The target is the bacterial large ribosomal subunit protein uL24.

Target sequence: MKKIRKGDKVKVIAGNDRGREGDVMRVYPNIERIIVKGVGIITRHQRPTQRQREGGIIEREGTIPLSNVLLICPECDRPTRVGFTVLETGEKLRLCKQCGQSFD

Starting nanobody, numbered sequentially along the chain: QVQLVESGGGLVQAGGSLRLSCVVSGSTDRVVLMGWYRQAPGKQRELVAAITLSGTAYYVDSVKGRFTISKDNAKKTVYLQMNSLKPEDTADYFCNLRRYIGGFRDVWGQGTQVTVSS

In silico complex, binder last:
């Protein structure tokens, strides 16, 4: 079970984007990296075509390390470490360690 | 400091309904989950239903579609609506409140008996 998932809101706590917040667009768990909207912007060259002369420079979110972010709890709106609680049904819920609430 | 008092149990015919209530007194800070468990004679206590503070409910398979857990935050009360009761639902029903305070801590009520006659 993953601590941070697509659609979560996160705060960047380390690296060049420290202090920024954004929604998780994608998680790459095997390499422990993440794409966060508006964070880690990189410039990419796209070859111009005969019809798209302005397509040569684009900006998009690059990956940042998962270790650089904390989840922002949807209930208390604070950056938090994530714990888990497990129901006897086998359901595993995320736990906000700041406010104690379970989510998802 | 936190106390749970269950009510609403009793004797009911198969196919009948009961509504259990659990009144919470004391602090409700850092509540992870609230829920209902049951224990039949000679069996271990088992989860029936759980609810998060935001209102998301979870059920064991044997009660899905028949039982509904809900809460009223203003009254600090958790409910279990039990419909289409079966003899196998006969048990002592316990309210539970789980808190996270340097670790998980469970608070239990004293229970309310539900007996479903065949």
């Amino acid at each position: 079970m993953k601590k941070i998932r697509k659609g979560d809101k996160v705060k960047v706590i380390a690296g060049n984007d420290r202090g920024r917040e954004g929604d998780v667009m994608r998680v790459y768990p095997n390499i422990e990296r993440i794409i966060v909207k508006g964070v880690g912007i990189i410039t990419r060259h796209q070859r111009p075509t005969q019809r798209q002369r302005e397509g040569g420079i684009i900006e998009r979110e690059g990956t940042i390390p998962l270790s650089n972010v904390l989840l922002i709890c949807p209930e208390c709106d604070r950056p938090t470490r994530v714990g888990f609680t497990v129901l006897e049904t086998g359901e595993k819920l995320r736990l906000c360690k700041q406010c104690g609430q379970s989510f998802d | 400091q936190v106390q749970l008092v269950e009510s609403g149990g009793g004797l009911v015919q198969a196919g009948g309904s009961l509504r259990l209530s659990c009144v919470v007194s004391g602090s409700t800070d850092r509540v992870v989950l609230m829920g209902w468990y049951r224990q039949a004679p000679g069996k271990q206590r088992e989860l029936v239903a759980a609810i998060t503070l935001s209102g998301t409910a979870y059920y064991v398979d044997s009660v899905k579609g028949r039982f509904t857990i809900s809460k009223d935050n203003a009254k600090k009360t958790v409910y279990l609506q039990m419909n289409s009761l079966k003899p196998e639902d006969t048990a002592d029903y316990f309210c539970n409140l789980r808190r996270y305070i340097g670790g998980f801590r469970d608070v239990w009520g004293q229970g309310t008996q539900v007996t479903v006659s065949s």

All structures and binding changes here come from a model's predictions for each variant, not from measurements.

Were the binder to carry arginine 30 to leucine and valine 32 to leucine, how would it fare against the starting design, our first reference? Likely far worse. In CDR1, Arg30 hydrogen-bonds to the backbone of the target's Lys97 and Gln98 and rests on Cys99, while the binder's Val32 sits against the target's Thr85 and Leu95. A leucine side chain cannot make those hydrogen bonds and may crowd position 32, but the mutant has no reliable pose to show which matters more.

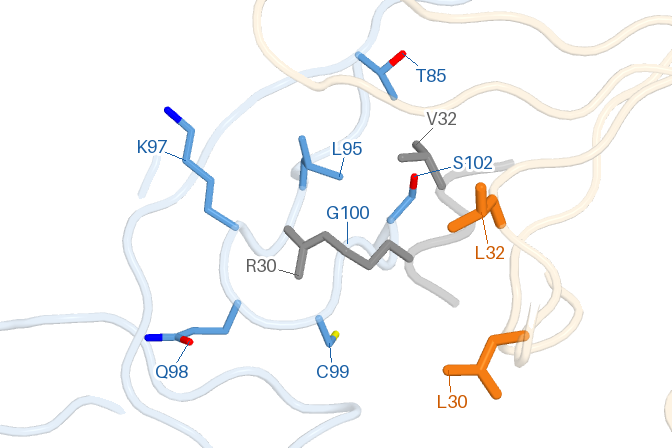
Arginine 30 to leucine and valine 32 to leucine, overlaid on the reference pose, with old side chains in gray, new ones in orange and target residues, including Thr85, Leu95, Lys97 and Gln98, in blue. These views use one predicted model apiece and draw its polar contacts as dashes; a bond that most other predictions lack is treated as absent in the text.

Is binding diminished by valine 32 to isoleucine with arginine 98 to glutamine? Yes, predicted binding falls sharply. The binder's Arg98, in CDR3, hydrogen-bonds to the target's Thr85, which is also touched from position 32. A shorter polar side chain and a bulkier neighbor may both disturb this patch, though the model cannot place the mutant with confidence.

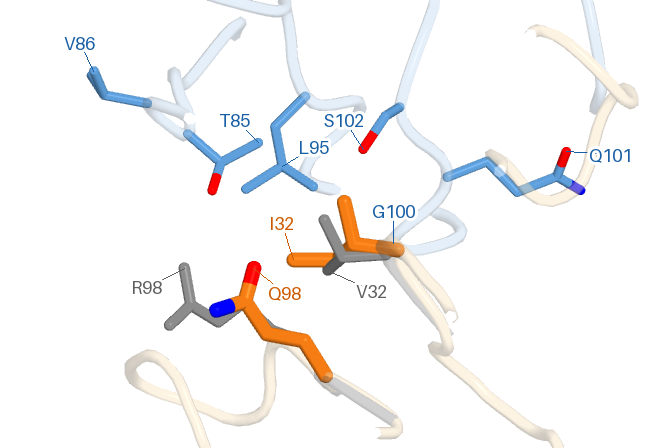
Valine 32 to isoleucine and arginine 98 to glutamine, overlaid on the reference pose near the target's Thr85, Val86 and Leu95.

Does a mutant with arginine 30 to glutamate and phenylalanine 104 to lysine lose or gain affinity? It is predicted to lose a great deal, and its pose is uncertain. Glutamate cannot donate arginine's hydrogen bonds, and lysine puts a charge where the CDR3 ring of Phe104 covered the target's Thr85 and Leu95. Either could account for the loss.

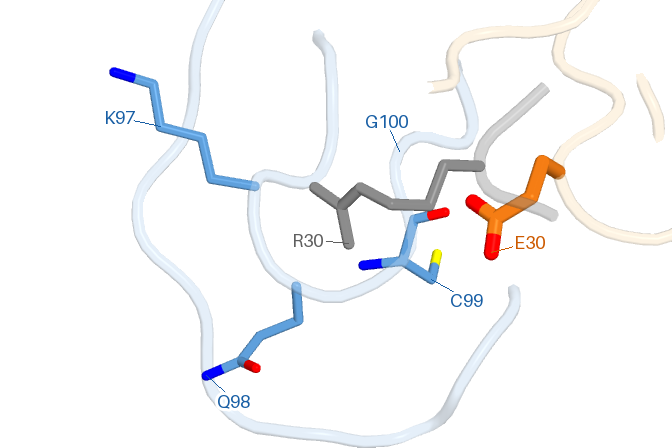
Arginine 30 to glutamate, beside the target's Lys97 through Gly100.

Does pairing arginine 30 to histidine with leucine 53 to asparagine sacrifice binding strength? Yes, modelled strength drops. Histidine probably lacks the reach to bond to the target's backbone, and asparagine replaces the greasy CDR2 side chain that lay against the target's Gln101. With no dependable pose, both remain inferences.

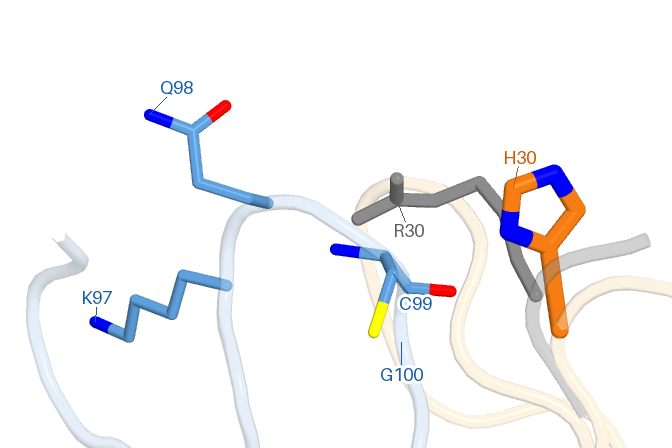
Arginine 30 to histidine, beside the target's Lys97 through Gly100.

How would the binder fare with serine 54 to alanine? Likely better, and this mutant becomes the reference. In CDR2, Ser54 only grazes the target's Glu75, and alanine brushes both Glu75 and Gln101. Such faint contacts do not explain the gain.

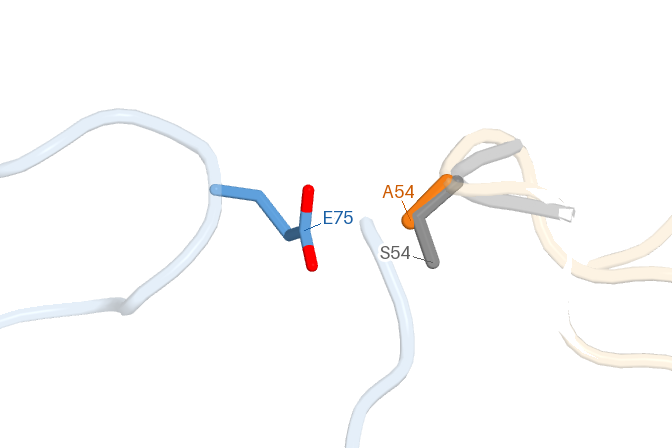
Serine 54 to alanine, near the target's Glu75.

Is binding diminished in the leucine 53 to methionine mutant? No, it is predicted to improve, and the mutation is kept. Both side chains lie against the target's Gln101. Methionine is longer and more flexible, so it may settle more comfortably onto the same surface.

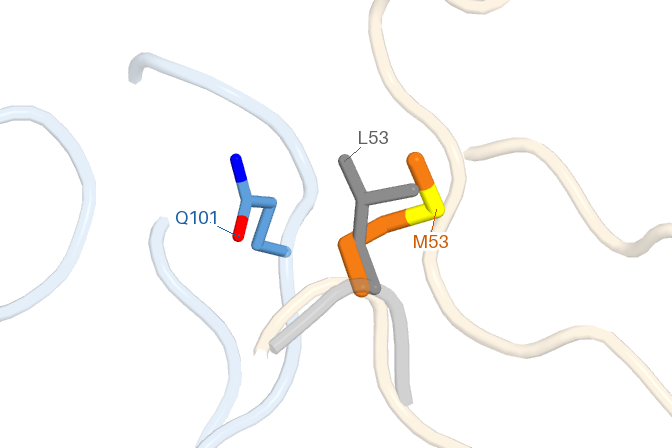
Leucine 53 to methionine, with the target's Gln101.

Is affinity lost or gained with arginine 30 to alanine and tyrosine 58 to methionine? The model predicts a large loss and finds no convincing pose. Alanine removes the arm that reached the target's Lys97 to Gly100 loop. Methionine replaces the CDR2 ring that spanned the target's Leu87, Glu91 and Leu93, so the binder may be losing its hold in separate places at once.

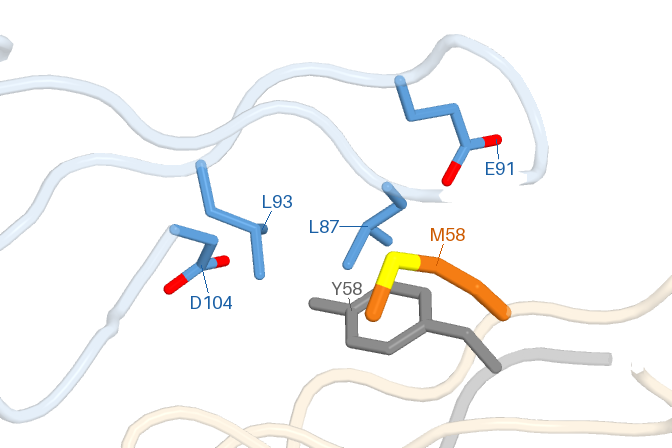
Tyrosine 58 to methionine, with the target's Leu87, Glu91 and Leu93.

Does arginine 30 to tyrosine with tyrosine 59 to asparagine sacrifice strength? Yes, predicted strength falls steeply, leaving the pose in doubt. The binder's Tyr59, in CDR2, only skims the target's Thr89. That makes the loss of arginine's hydrogen bonds the likelier cause, although Tyr59 could also be supporting the nanobody's own fold.

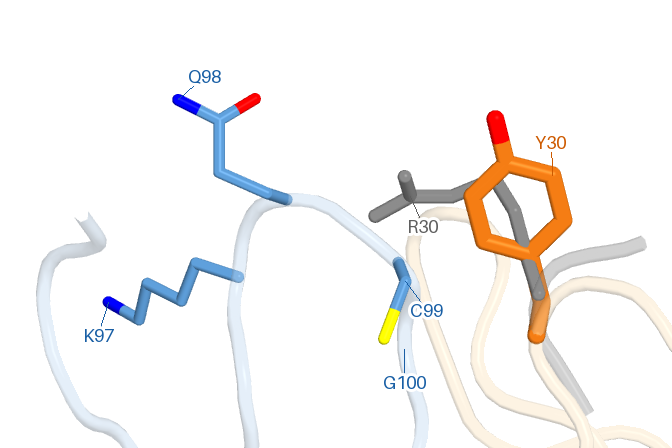
Arginine 30 to tyrosine, beside the target's Lys97 through Gly100.

Were the binder to carry threonine 52 to isoleucine and threonine 56 to lysine, how would it compare? Likely better than the reference, and both CDR2 mutations are carried forward. Thr52 hardly reached the target's Leu93 and Ser102, whereas isoleucine presses on Ser102. Position 56 had no steady partner, and now forms a salt bridge with the target's Asp104. Added packing and paired charges seem to outweigh a lost contact between the binder's Leu33 and the target's Leu93, but neither mutation can be credited alone.

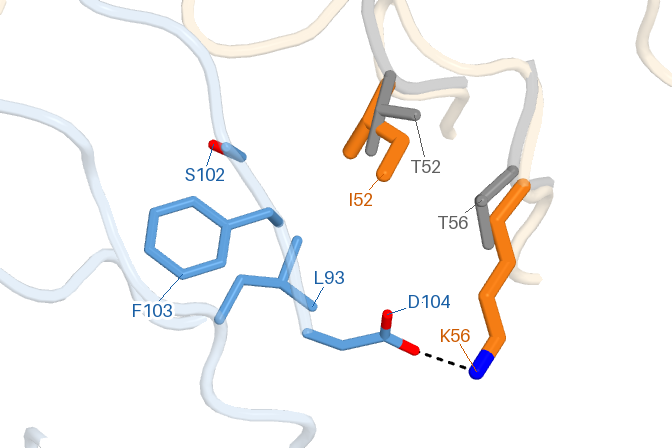
Threonine 52 to isoleucine and threonine 56 to lysine, with the target's Leu93, Ser102 and Asp104.

Is binding diminished by tyrosine 100 to leucine? No, it is computed to be about the same, and the reference keeps its tyrosine. Leucine at this CDR3 position still meets the target's Leu95 and adds Gly100. Meanwhile, the binder's Arg30 and Phe104 lose their packing on the target's Gly100 and Thr85, respectively. A nonpolar side chain appears to be enough here, with or without a ring.

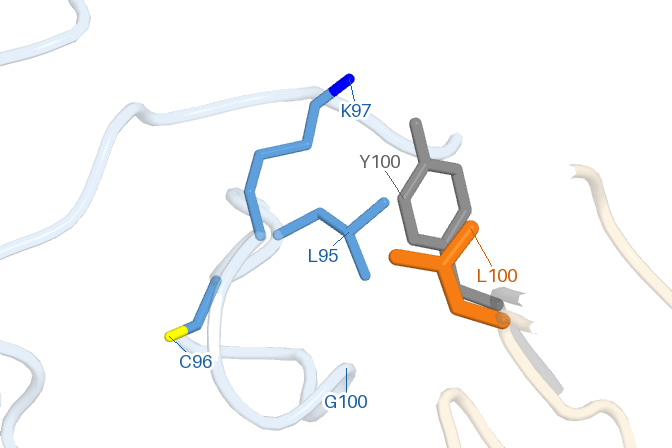
Tyrosine 100 to leucine, with the target's Leu95, Lys97 and Gly100.

Does the alanine 54 to lysine mutant lose or gain affinity? It loses predicted affinity, so alanine stays. Lysine leans on the target's Glu75, which alanine scarcely reached, but no salt bridge appears. Confining a long, charged side chain without pairing its charge may cost more than the contact returns.

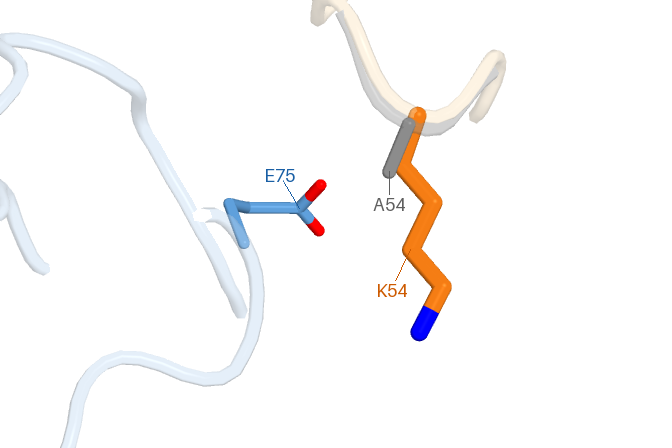
Alanine 54 to lysine, near the target's Glu75.

Do alanine 50 to threonine and isoleucine 52 to valine sacrifice binding strength? Yes, the predicted loss is large, and no trustworthy pose emerges. In CDR2, Ala50 lies just within reach of the target's Leu87, where a branched threonine might not fit. Valine also trims the side chain that pressed on the target's Ser102. The two effects cannot be separated.

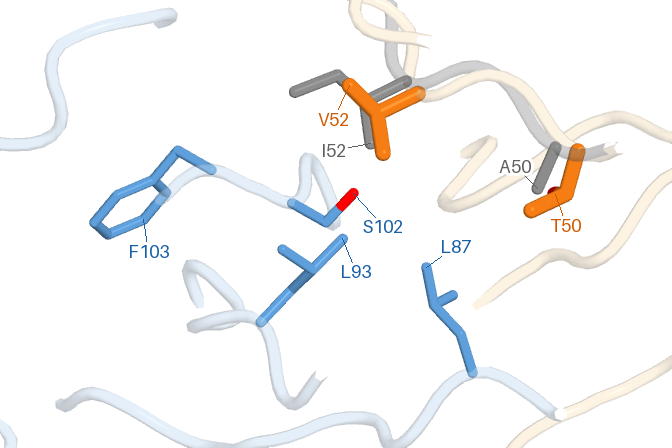
Alanine 50 to threonine and isoleucine 52 to valine, with the target's Leu87, Leu93 and Ser102.

How would the binder fare with arginine 30 to asparagine alone? Likely worse than the reference. The hydrogen bonds to the backbone of the target's Lys97 and Gln98 vanish, leaving only glancing contact with Gln98, Cys99 and Gly100. This mutant isolates position 30, and suggests that polarity is not enough without arginine's reach or charge.

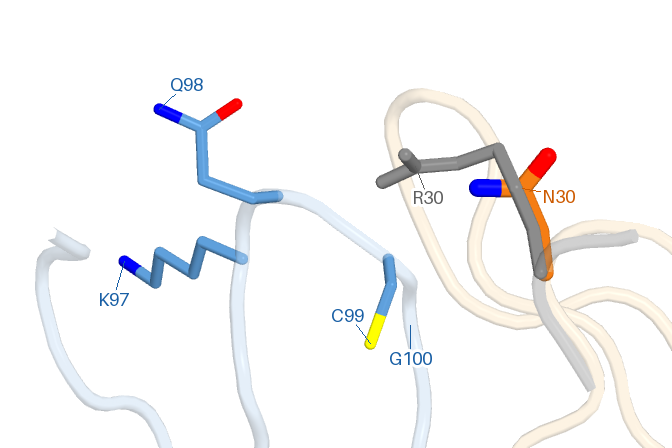
Arginine 30 to asparagine, beside the target's Lys97 through Gly100.

Is binding diminished in the arginine 98 to threonine mutant? Yes, severely in the prediction, which no longer settles on a pose. In the current reference, the binder's Arg98 makes only light contact with the target's Thr85, too little to explain the drop. It may also help hold CDR3 in shape.

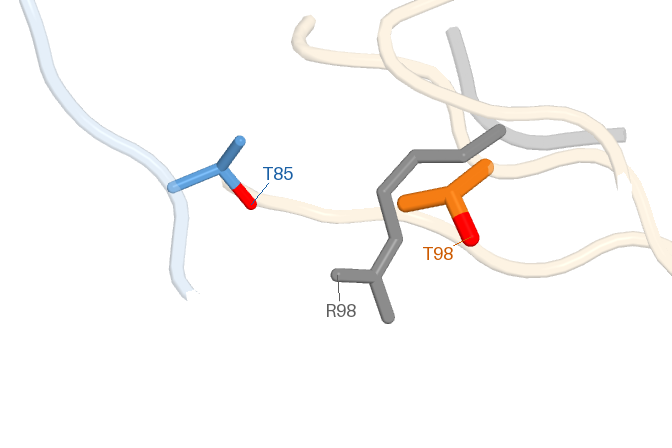
Arginine 98 to threonine, near the target's Thr85.

Is affinity lost or gained with phenylalanine 104 to glutamine and arginine 105 to tyrosine? A gain is predicted, and both CDR3 mutations join the reference. Glutamine keeps the ring's contacts with the target's Thr85 and Leu95, and adds hydrogen bonds to Thr85 and the backbone of Phe84. Its amide seems well suited to the polar groups along this strand.

Nearby, the binder's Arg98 now hydrogen-bonds to the target's Thr85 and Val86 backbone, and the binder's Tyr100 reaches the target's Lys97, while Arg30 in CDR1 slips off the target's Gly100. Position 105 has no lasting target contact before or after, but it could influence the loop, so the gain belongs to the pair.

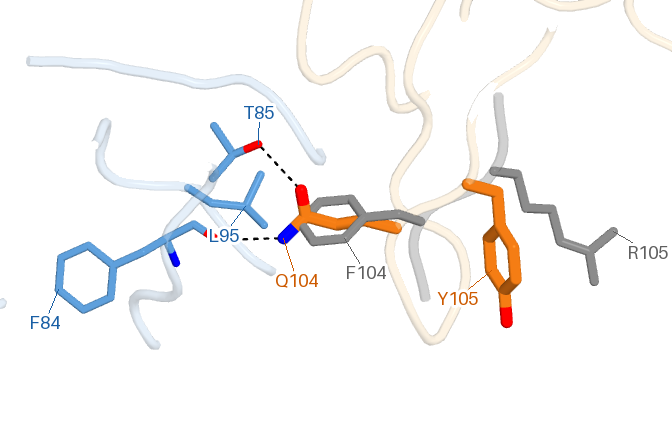
Phenylalanine 104 to glutamine and arginine 105 to tyrosine, with the target's Phe84, Thr85 and Leu95.

Does changing alanine 54 back to serine sacrifice strength? No, modelled strength is about the same, and the reference keeps alanine. Either residue merely brushes the target's Glu75. Alanine's earlier advantage may therefore depend on the rest of the design.

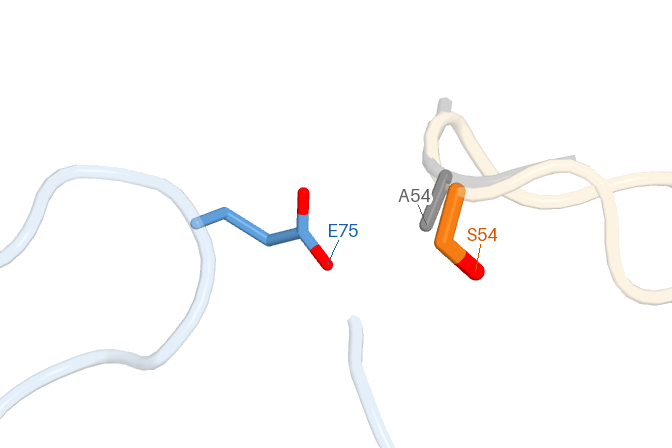
Alanine 54 to serine, near the target's Glu75.

The best design overall carries Ile52, Met53, Ala54 and Lys56 in CDR2, and Gln104 and Tyr105 in CDR3. It is predicted to bind far better than the starting nanobody, with a confidently modelled interface.

Final sequence: QVQLVESGGGLVQAGGSLRLSCVVSGSTDRVVLMGWYRQAPGKQRELVAAIIMAGKAYYVDSVKGRFTISKDNAKKTVYLQMNSLKPEDTADYFCNLRRYIGGQYDVWGQGTQVTVSS

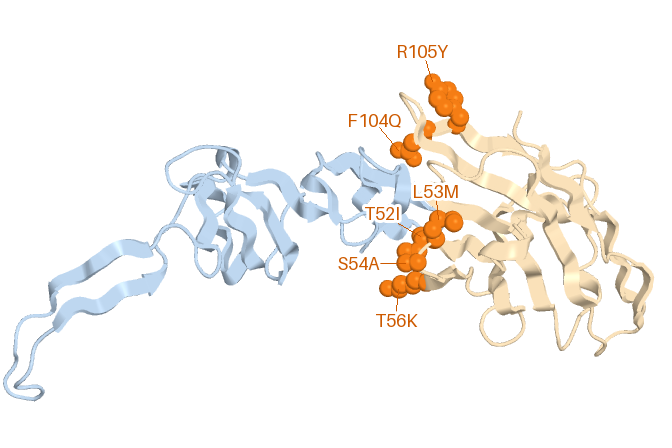
The whole final complex, with the target in pale blue, the binder in pale orange and side chains that differ from the start as orange spheres.

The predictions favor a binder that combines nonpolar packing on this target's strands with hydrogen bonds to its backbone. The binder's Arg30 reaches the backbone of the target's Lys97 and Gln98, while Arg98 and Gln104 in CDR3 bond along the target's Phe84 to Val86. The target's Leu95 is covered by the binder's Val32 and by tyrosine or leucine at position 100, and the target's Leu87 and Leu93 by the binder's Tyr58. Framework residues Tyr37 and Leu47 meet the target's Glu88. In CDR2, the favored side chains are methionine at 53 against the target's Gln101 and, as a pair, isoleucine at 52 and lysine at 56, facing the target's Ser102 and Asp104.

The predictions argue against shortening the binder's Arg30 or Arg98, and against lysine at 54, where a small residue serves better. Larger side chains at 32 or 50, valine at 52, asparagine at 53 or 59, methionine at 58 and lysine at 104 also call for caution, though each fares poorly in a double mutant and is never tested alone.